Engineer: A glutamate sits on a helix of the target, a thiamine diphosphokinase from Bacillaceae, with hydrophobic and aromatic side chains close by. The binder is a nanobody, numbered sequentially along its chain.

The target sequence: MIIHLIGAGPKSNTLQMIRKSGSESTIIGVDNGAAYLMEEDIHPDAVFGDFDSLSKADLAELKRKVPNVFIFPPEKDYTDLELALEWAISKQPEKIFIHCVTGKRLDHEYGSISLLVKYRKHSIPIYIIDEHNEIYVIGEGTHQIKKQDQFKYISFFSLGTDIENLTLKGFKYPLTNHHLELGSSLCVSNELDDSVGSISFSSGIALVIRSKD

The starting nanobody: QVQLVESGGGSVQAGGSLRLSCAASGRTFRSYSMAWFRQAPGKERENVAVISVTGGITYYAESVKGRFTISRDNAKNTVYLQMNSLKPEDTAVYYCAAGEVFYGPYLTPENVLYWGQGTQVTVSS

Computed backbone of the complex, before any changes:
Amino acid sequence: MIIHLIGAGPKSNTLQMIRKSGSESTIIGVDNGAAYLMEEDIHPDAVFGDFDSLSKADLAELKRKVPNVFIFPPEKDYTDLELALEWAISKQPEKIFIHCVTGKRLDHEYGSISLLVKYRKHSIPIYIIDEHNEIYVIGEGTHQIKKQDQFKYISFFSLGTDIENLTLKGFKYPLTNHHLELGSSLCVSNELDDSVGSISFSSGIALVIRSKD
Amino acid sequence: QVQLVESGGGSVQAGGSLRLSCAASGRTFRSYSMAWFRQAPGKERENVAVISVTGGITYYAESVKGRFTISRDNAKNTVYLQMNSLKPEDTAVYYCAAGEVFYGPYLTPENVLYWGQGTQVTVSS
């Protein structure tokens, strides 16, 4: 089962991916992301938000059409996206895609990326995607990275701390047991040479961004 | 279905500590957010603390912030409430609760899926 979370940032063309993924998908609208799904005639399995802009009649209709409606006040300690992500993880999916959280306010983008860091240890791959990017985080260990034809570039950044003993194999710009300082741009715009590359490190958190022009 | 059994209640002097435990049985514990509620005589049942499925989200009632800590051990199917610096006002029956997604401060007794039987906590001055 694959879960798609649709946030309230700029609408993304990646929503087409939901129509192509078949019957094994669970679809969650977050705040205005629920409206994006309706514009695309995509029926959500759950919605999260305050929905205070809806009339009583529209809210009743939403509750009738959507199996799981979760309503929160706008002033709270946790974003609706984080609450939705917690619910998604509880369903034990194969993976989670987060759409419509990039492209305008950088503070919302950074907040969304920060959730990848917070929830990285649950053995469920979580990706933020938009038209040009696939974003995820990885912890220490060895990870295989398959070439994806749509993304020419792959970049690696340290998050929060340095990355120790960074080894990149199967990339245009390889590294062996390199110490990657926090803030380093050394690993920006790498490329896979092989159909599968590997990244390994003994300590730290890596932000991975696959991208295209 | 989930069955919840509380333990660790009792009597303690003001300023003391107690640790409540709630053992879950039946279905998968890892699918639920967990909470503690309490009900003093003559009062409505109130939310005390909530912990999400992953532990990434917690909530505490204002009256217990800094004194109480909720935690969970998913390997043991158990949720805990560590209660420190106890006051006579903390005297109540404490209930373990389970649900799909708890709303933290917006959780009401009507949104809970499963309740425990409760355990008495008495704090004497």

How do they meet?

Analyst: Every structure and outcome here is computed, not measured, so real binding may differ. The glutamate is the target's E86, which hydrogen bonds with S52 and T54 in the binder's CDR2. Binder I57 lies against it, while V101, Y103 and Y106 in CDR3 rest on a patch formed by target F70, F72, P73 and W87. Each step is compared with the incumbent, the best design so far.

Engineer: Judge T to G at position 54 of the binder: does predicted binding drop?

Analyst: Yes, sharply. The threonine hydrogen bonds to target E86 through both side chain and backbone, and also touches I89, Y119 and H122. With glycine, no reliable pose emerges. Losing the side chain and loosening the loop could both contribute.

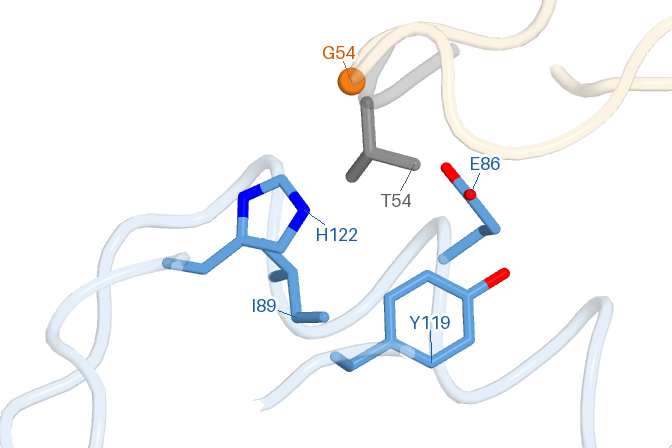
T to G at position 54, with the old side chain gray, the new residue orange, and target E86, I89, Y119 and H122 blue. Here and below, any dashes link polar atoms that lie close in one sampled model; the discussion ignores those that don't recur across predictions.

Engineer: Do S to T at position 52 and Y to F at position 106 make a better or a worse predicted binder?

Analyst: Neither; it stays comparable. T52 keeps the hydrogen bond to target E86, and F106 touches target F72 as well as P73. Binder Y103 reaches target L83, but T54 loses its backbone bond to E86 and V101 leaves F70. Gains and losses may cancel, and the starting design stays the incumbent.

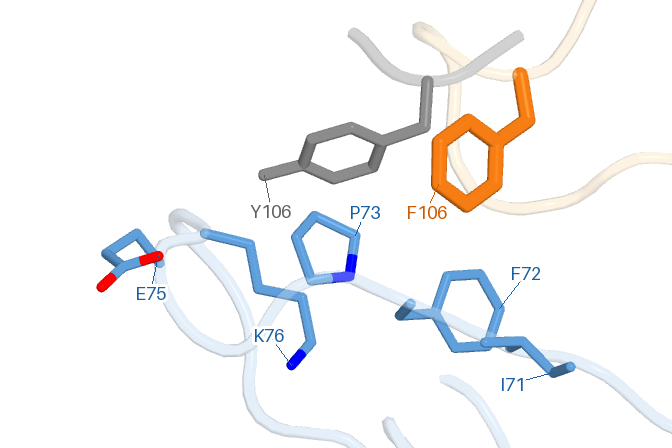
Y to F at position 106, with target I71, F72, P73, E75 and K76.

Engineer: Is complex formation predicted to be favoured or disfavoured by T to S at position 54?

Analyst: Disfavoured, though less severely than by glycine. Serine keeps a hydroxyl that could reach target E86, yet its pose is uncertain. Threonine's methyl probably matters too, filling space near target I89, Y119 and H122 or orienting the hydroxyl.

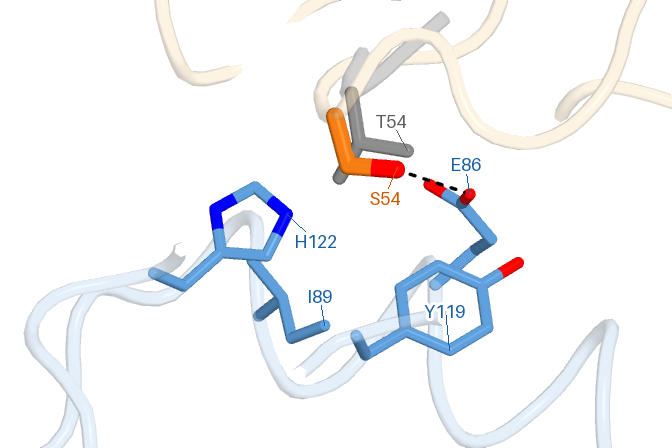
T to S at position 54, with target E86, I89, Y119 and H122.

Engineer: Does S to R at position 52 improve modelled binding?

Analyst: No, it is a large regression. Arginine might seem a natural partner for target E86, but the serine's short hydrogen bond gives way to no dependable pose at all. There is probably too little room for so long a side chain.

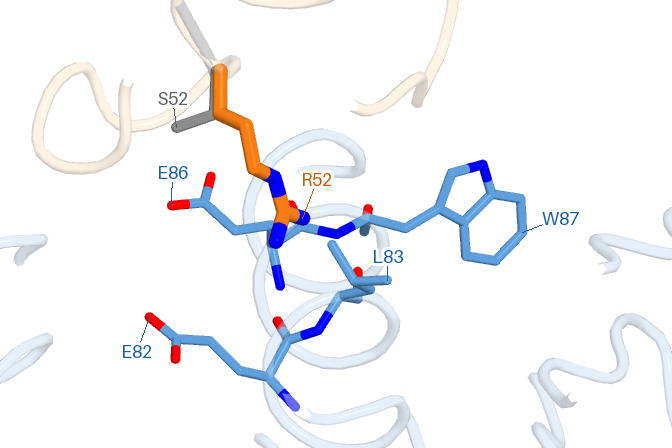
S to R at position 52, laid onto the earlier design's pose, with target E82, L83, E86 and W87.

Engineer: Does S to N at position 52 weaken or strengthen predicted binding?

Analyst: It weakens it greatly. Asparagine can donate hydrogen bonds, but the complex cannot be placed with confidence. Since serine and threonine both engage target E86, I infer that this position suits a small side chain bearing a hydroxyl.

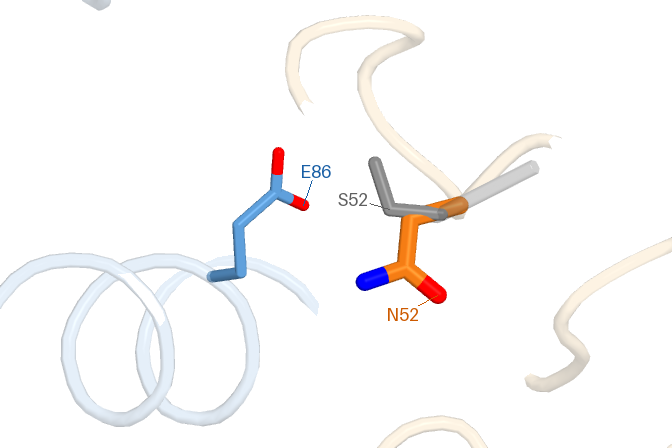
S to N at position 52, with target E86.

Engineer: Would S to R at position 52 with V to T at position 101 be expected to mature affinity?

Analyst: No, predicted affinity erodes badly, and the pose is unresolved. Threonine puts a polar group where valine meets target F70 and W87. But the arginine is already very damaging alone, so this says little about position 101.

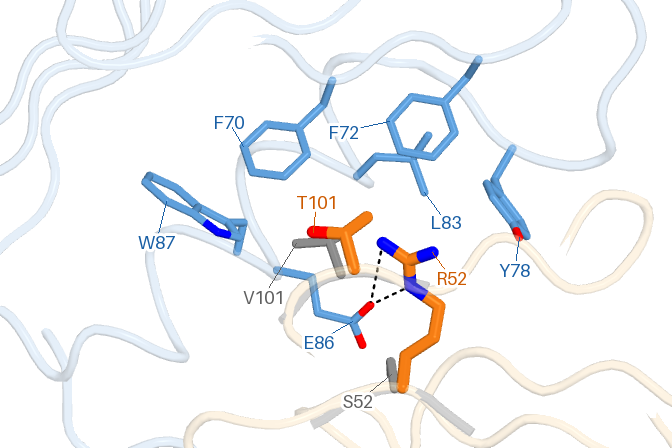
S to R at position 52 and V to T at position 101, with target F70, F72, Y78, L83, E86 and W87.

Engineer: Judge T to R at position 54 with Y to N at position 103: does modelled binding drop?

Analyst: Yes, steeply, leaving no trustworthy pose. The pair removes both the hydroxyl that bonds to target E86 and the ring that lies on target F70 and F72. Either loss could be responsible.

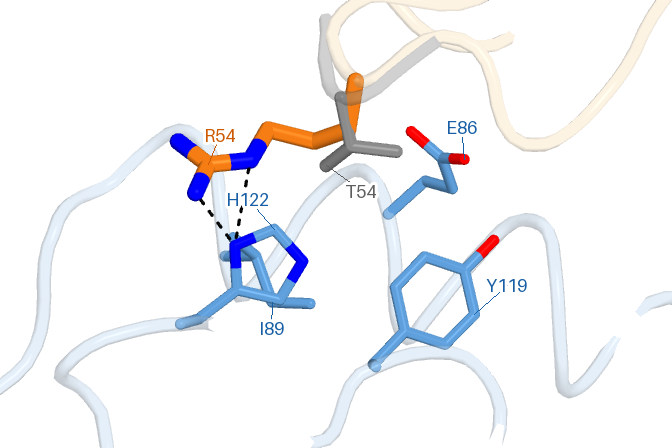
T to R at position 54, with target E86, I89, Y119 and H122.

Engineer: Do T to I at position 54 and G to F at position 56 give a better or a worse predicted binder?

Analyst: A much worse one, with no settled placement. Isoleucine keeps threonine's branching but has no hydroxyl for target E86. Phenylalanine adds bulk where the glycine backbone bonds to target K118, and may strain the turn. Their effects cannot be separated.

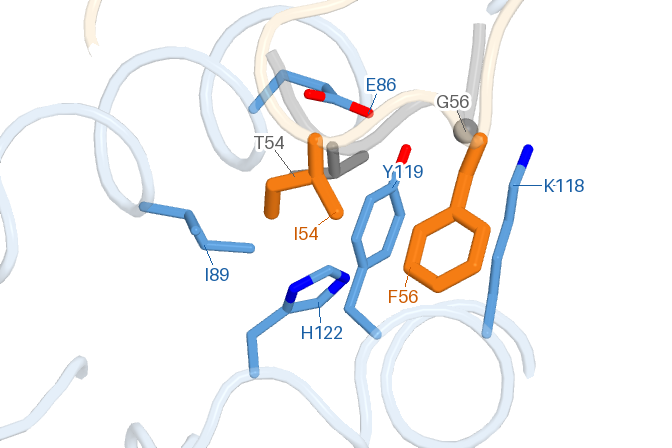
T to I at position 54 and G to F at position 56, laid onto the earlier design's pose, with target E86, I89, K118, Y119 and H122.

Engineer: Is the modelled complex favoured or disfavoured by I to D at position 57?

Analyst: Strongly disfavoured. The isoleucine nestles among target Y78, E82, L83 and E86, whereas the aspartate variant finds no convincing pose. A negative charge between two glutamates is probably repelled.

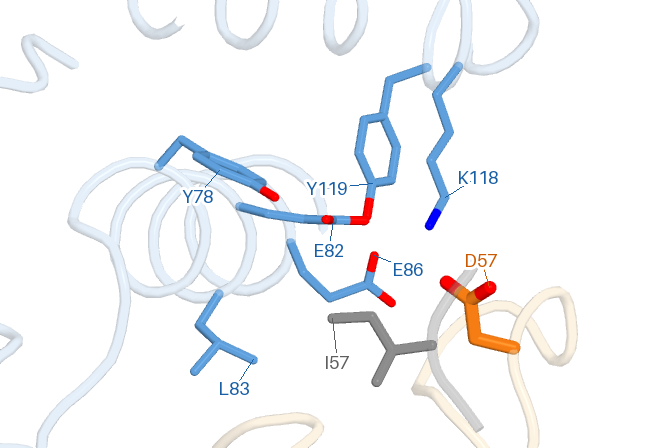
I to D at position 57, with target Y78, E82, L83, E86, K118 and Y119.

Engineer: Is I to N at position 57 an improvement in predicted binding?

Analyst: No; it is neither better nor worse. Asparagine still touches target Y78, gives up L83, and hydrogen bonds to E82, E86, K118 and Y119, while CDR3 picks up a few contacts. Those bonds may offset the lost hydrophobic packing. Asparagine is shaped much like aspartate, which supports charge as the aspartate's problem. The starting design remains the incumbent.

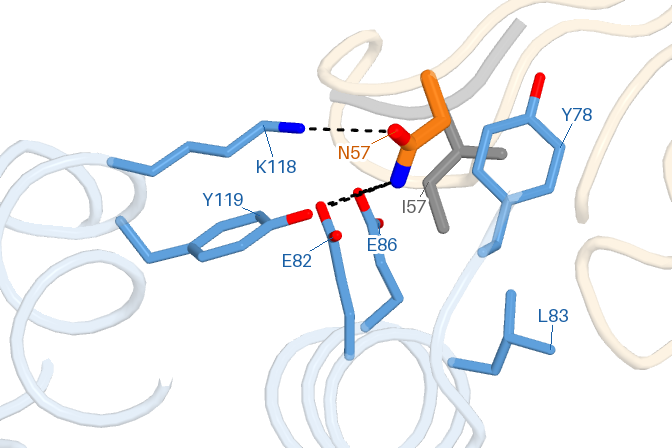
I to N at position 57, with target Y78, E82, L83, E86, K118 and Y119.

Engineer: Does V to M at position 101 weaken or strengthen computed binding?

Analyst: It strengthens it, and this variant becomes the incumbent. Valine touches target F70 and W87, yet methionine makes no lasting contact. Instead its neighbour, binder F102, now meets target F48, F70 and F72. The benefit appears indirect, perhaps a shift in CDR3 that seats that ring among the target's aromatics.

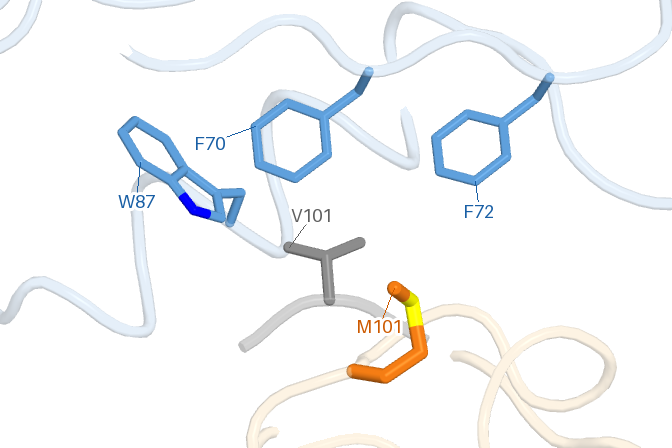
V to M at position 101, with target F70, F72 and W87.

Engineer: With M101 in place, would I to L at position 57 be expected to mature affinity?

Analyst: No, predicted affinity erodes severely. Isoleucine here contacts target Y78, L83 and E86, but with leucine the pose becomes unreliable. The two have the same size and similar hydrophobicity, so the position of the branch probably matters.

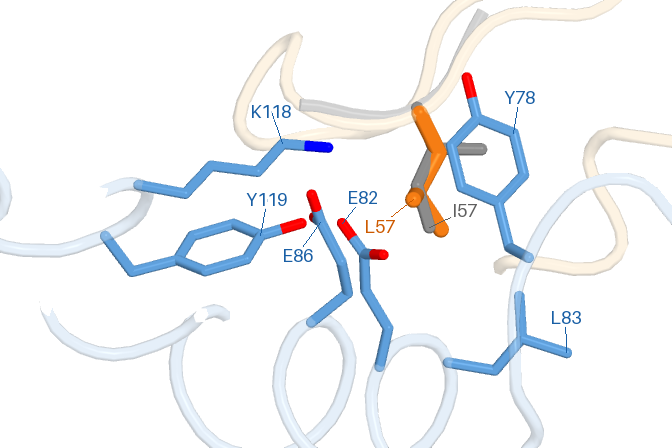
I to L at position 57, with target Y78, E82, L83, E86, K118 and Y119.

Engineer: Judge I to G at position 57: does predicted binding drop?

Analyst: Yes, heavily, and no clear pose remains. Glycine offers neither isoleucine's packing against target Y78, L83 and E86 nor asparagine's side-chain hydrogen bonds, so it presumably leaves a gap.

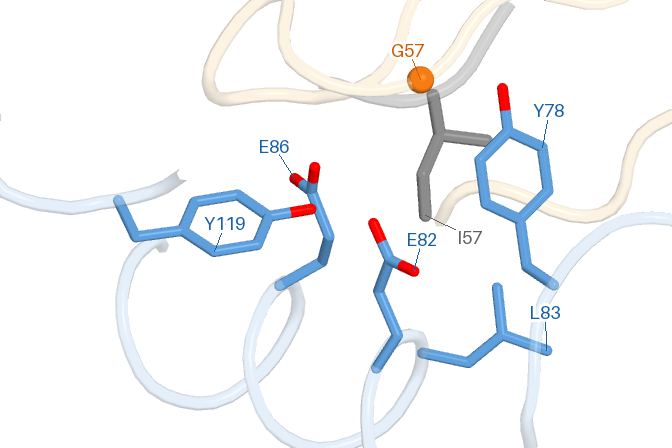
I to G at position 57, with target Y78, E82, L83, E86 and Y119.

Engineer: Do F to W at position 102 and Y to W at position 103 make a better or a worse modelled binder?

Analyst: A better one, and both are carried forward. W102 keeps the phenylalanine's contacts with target F48, F70, F72, L83 and W87, adds E86, and hydrogen bonds to the L83 backbone. W103 stays on target F72 and K76 but no longer reaches L83 in this model, and binder Y106 gains a bond to the backbone of target I71. A broad indole ring with an NH donor plausibly suits this patch, but neither replacement can take the credit alone.

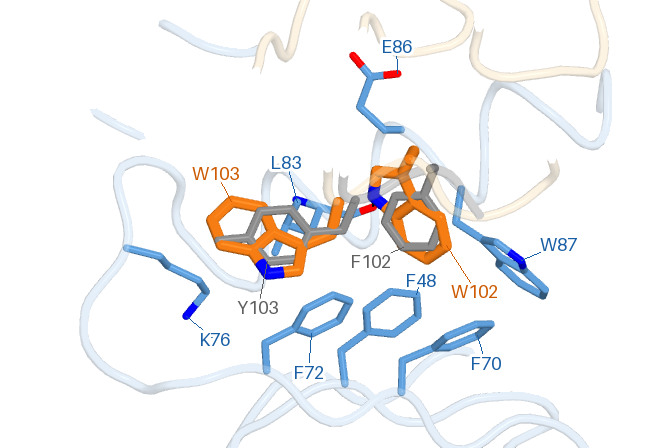
F to W at position 102 and Y to W at position 103, with target F48, F70, F72, K76, L83, E86 and W87.

Engineer: Is complex formation predicted to be favoured or disfavoured by T to L at position 58?

Analyst: Favoured, so L58 joins the incumbent. Both residues make the same backbone hydrogen bond to target Y78, and nothing new appears. The contacts do not explain the gain.

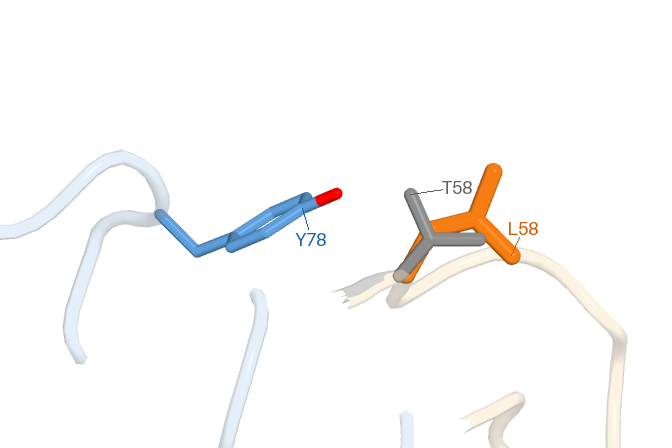
T to L at position 58, with target Y78.

Engineer: Do I to L at position 57 and M to V at position 101 improve predicted binding?

Analyst: No, they are a regression. L57 keeps target Y78, E82 and E86 but loses L83, and V101 touches target W87 and S90. Binder W102 loses F72 and its hold on L83, hydrogen bond included, despite new contacts from binder P105 and Y106. Leucine at 57 and valine at 101 each fare worse than the incumbent's residues in earlier comparisons, so both may contribute.

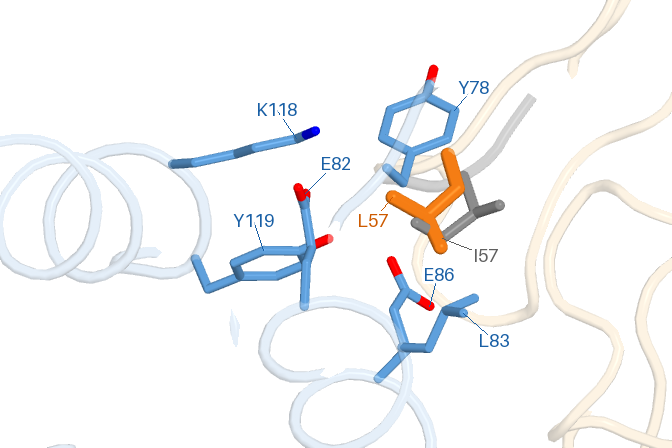
I to L at position 57, with target Y78, E82, L83, E86, K118 and Y119.

Engineer: Does I to M at position 57 weaken or strengthen modelled binding?

Analyst: It weakens it greatly, although methionine touches the same target residues, Y78, E82, L83 and E86. Elsewhere, binder T54 loses target I89 and Y119, and W102 loses F48, while M101, P105 and Y106 gain contacts. The longer side chain may nudge the binder out of its seat.

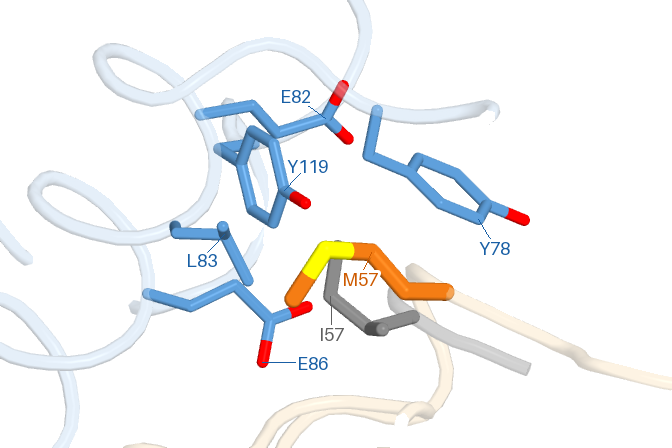
I to M at position 57, with target Y78, E82, L83, E86 and Y119.

Engineer: Which design comes out best overall?

Analyst: The one carrying L58, M101, W102 and W103. It is predicted to bind far better than the start, with moderate confidence in its interface.

Its sequence: QVQLVESGGGSVQAGGSLRLSCAASGRTFRSYSMAWFRQAPGKERENVAVISVTGGILYYAESVKGRFTISRDNAKNTVYLQMNSLKPEDTAVYYCAAGEMWWGPYLTPENVLYWGQGTQVTVSS

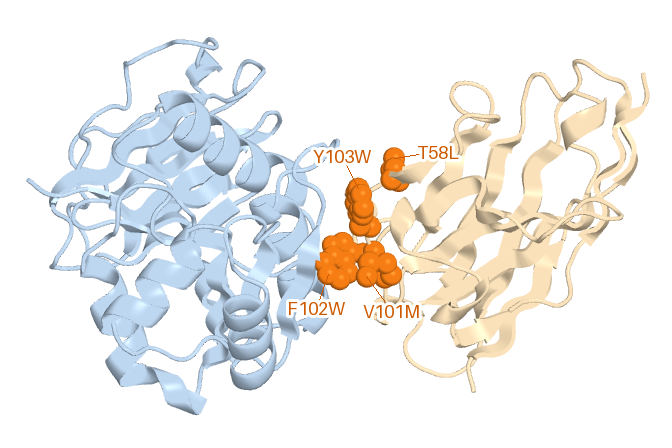
The whole final complex, with the target pale blue, the binder pale orange, and side chains that differ from the start as orange spheres.

Engineer: What does this target want from a binder?

Analyst: The predictions favour small hydroxyl side chains around target E86: serine at binder position 52, with threonine apparently tolerated, and threonine at 54, which also fits against target I89, Y119 and H122. Glycine at 56 bonds through its backbone to target E86 and K118. Position 57 suits isoleucine, though asparagine is comparable in the starting design. Leucine is preferred to threonine at 58, where the backbone holds target Y78.

In CDR3, they favour large aromatics, with the tryptophan pair at 102 and 103 covering target F48, F70, F72, L83 and W87. Methionine at 101 seems to help indirectly, and Y106 bonds to the backbone of target I71.

They argue against arginine or asparagine at 52, against trimming the threonine at 54, and against aspartate, glycine, leucine or methionine at 57. Around this glutamate, precise fit appears to count for more than opposite charge or hydrophobicity alone.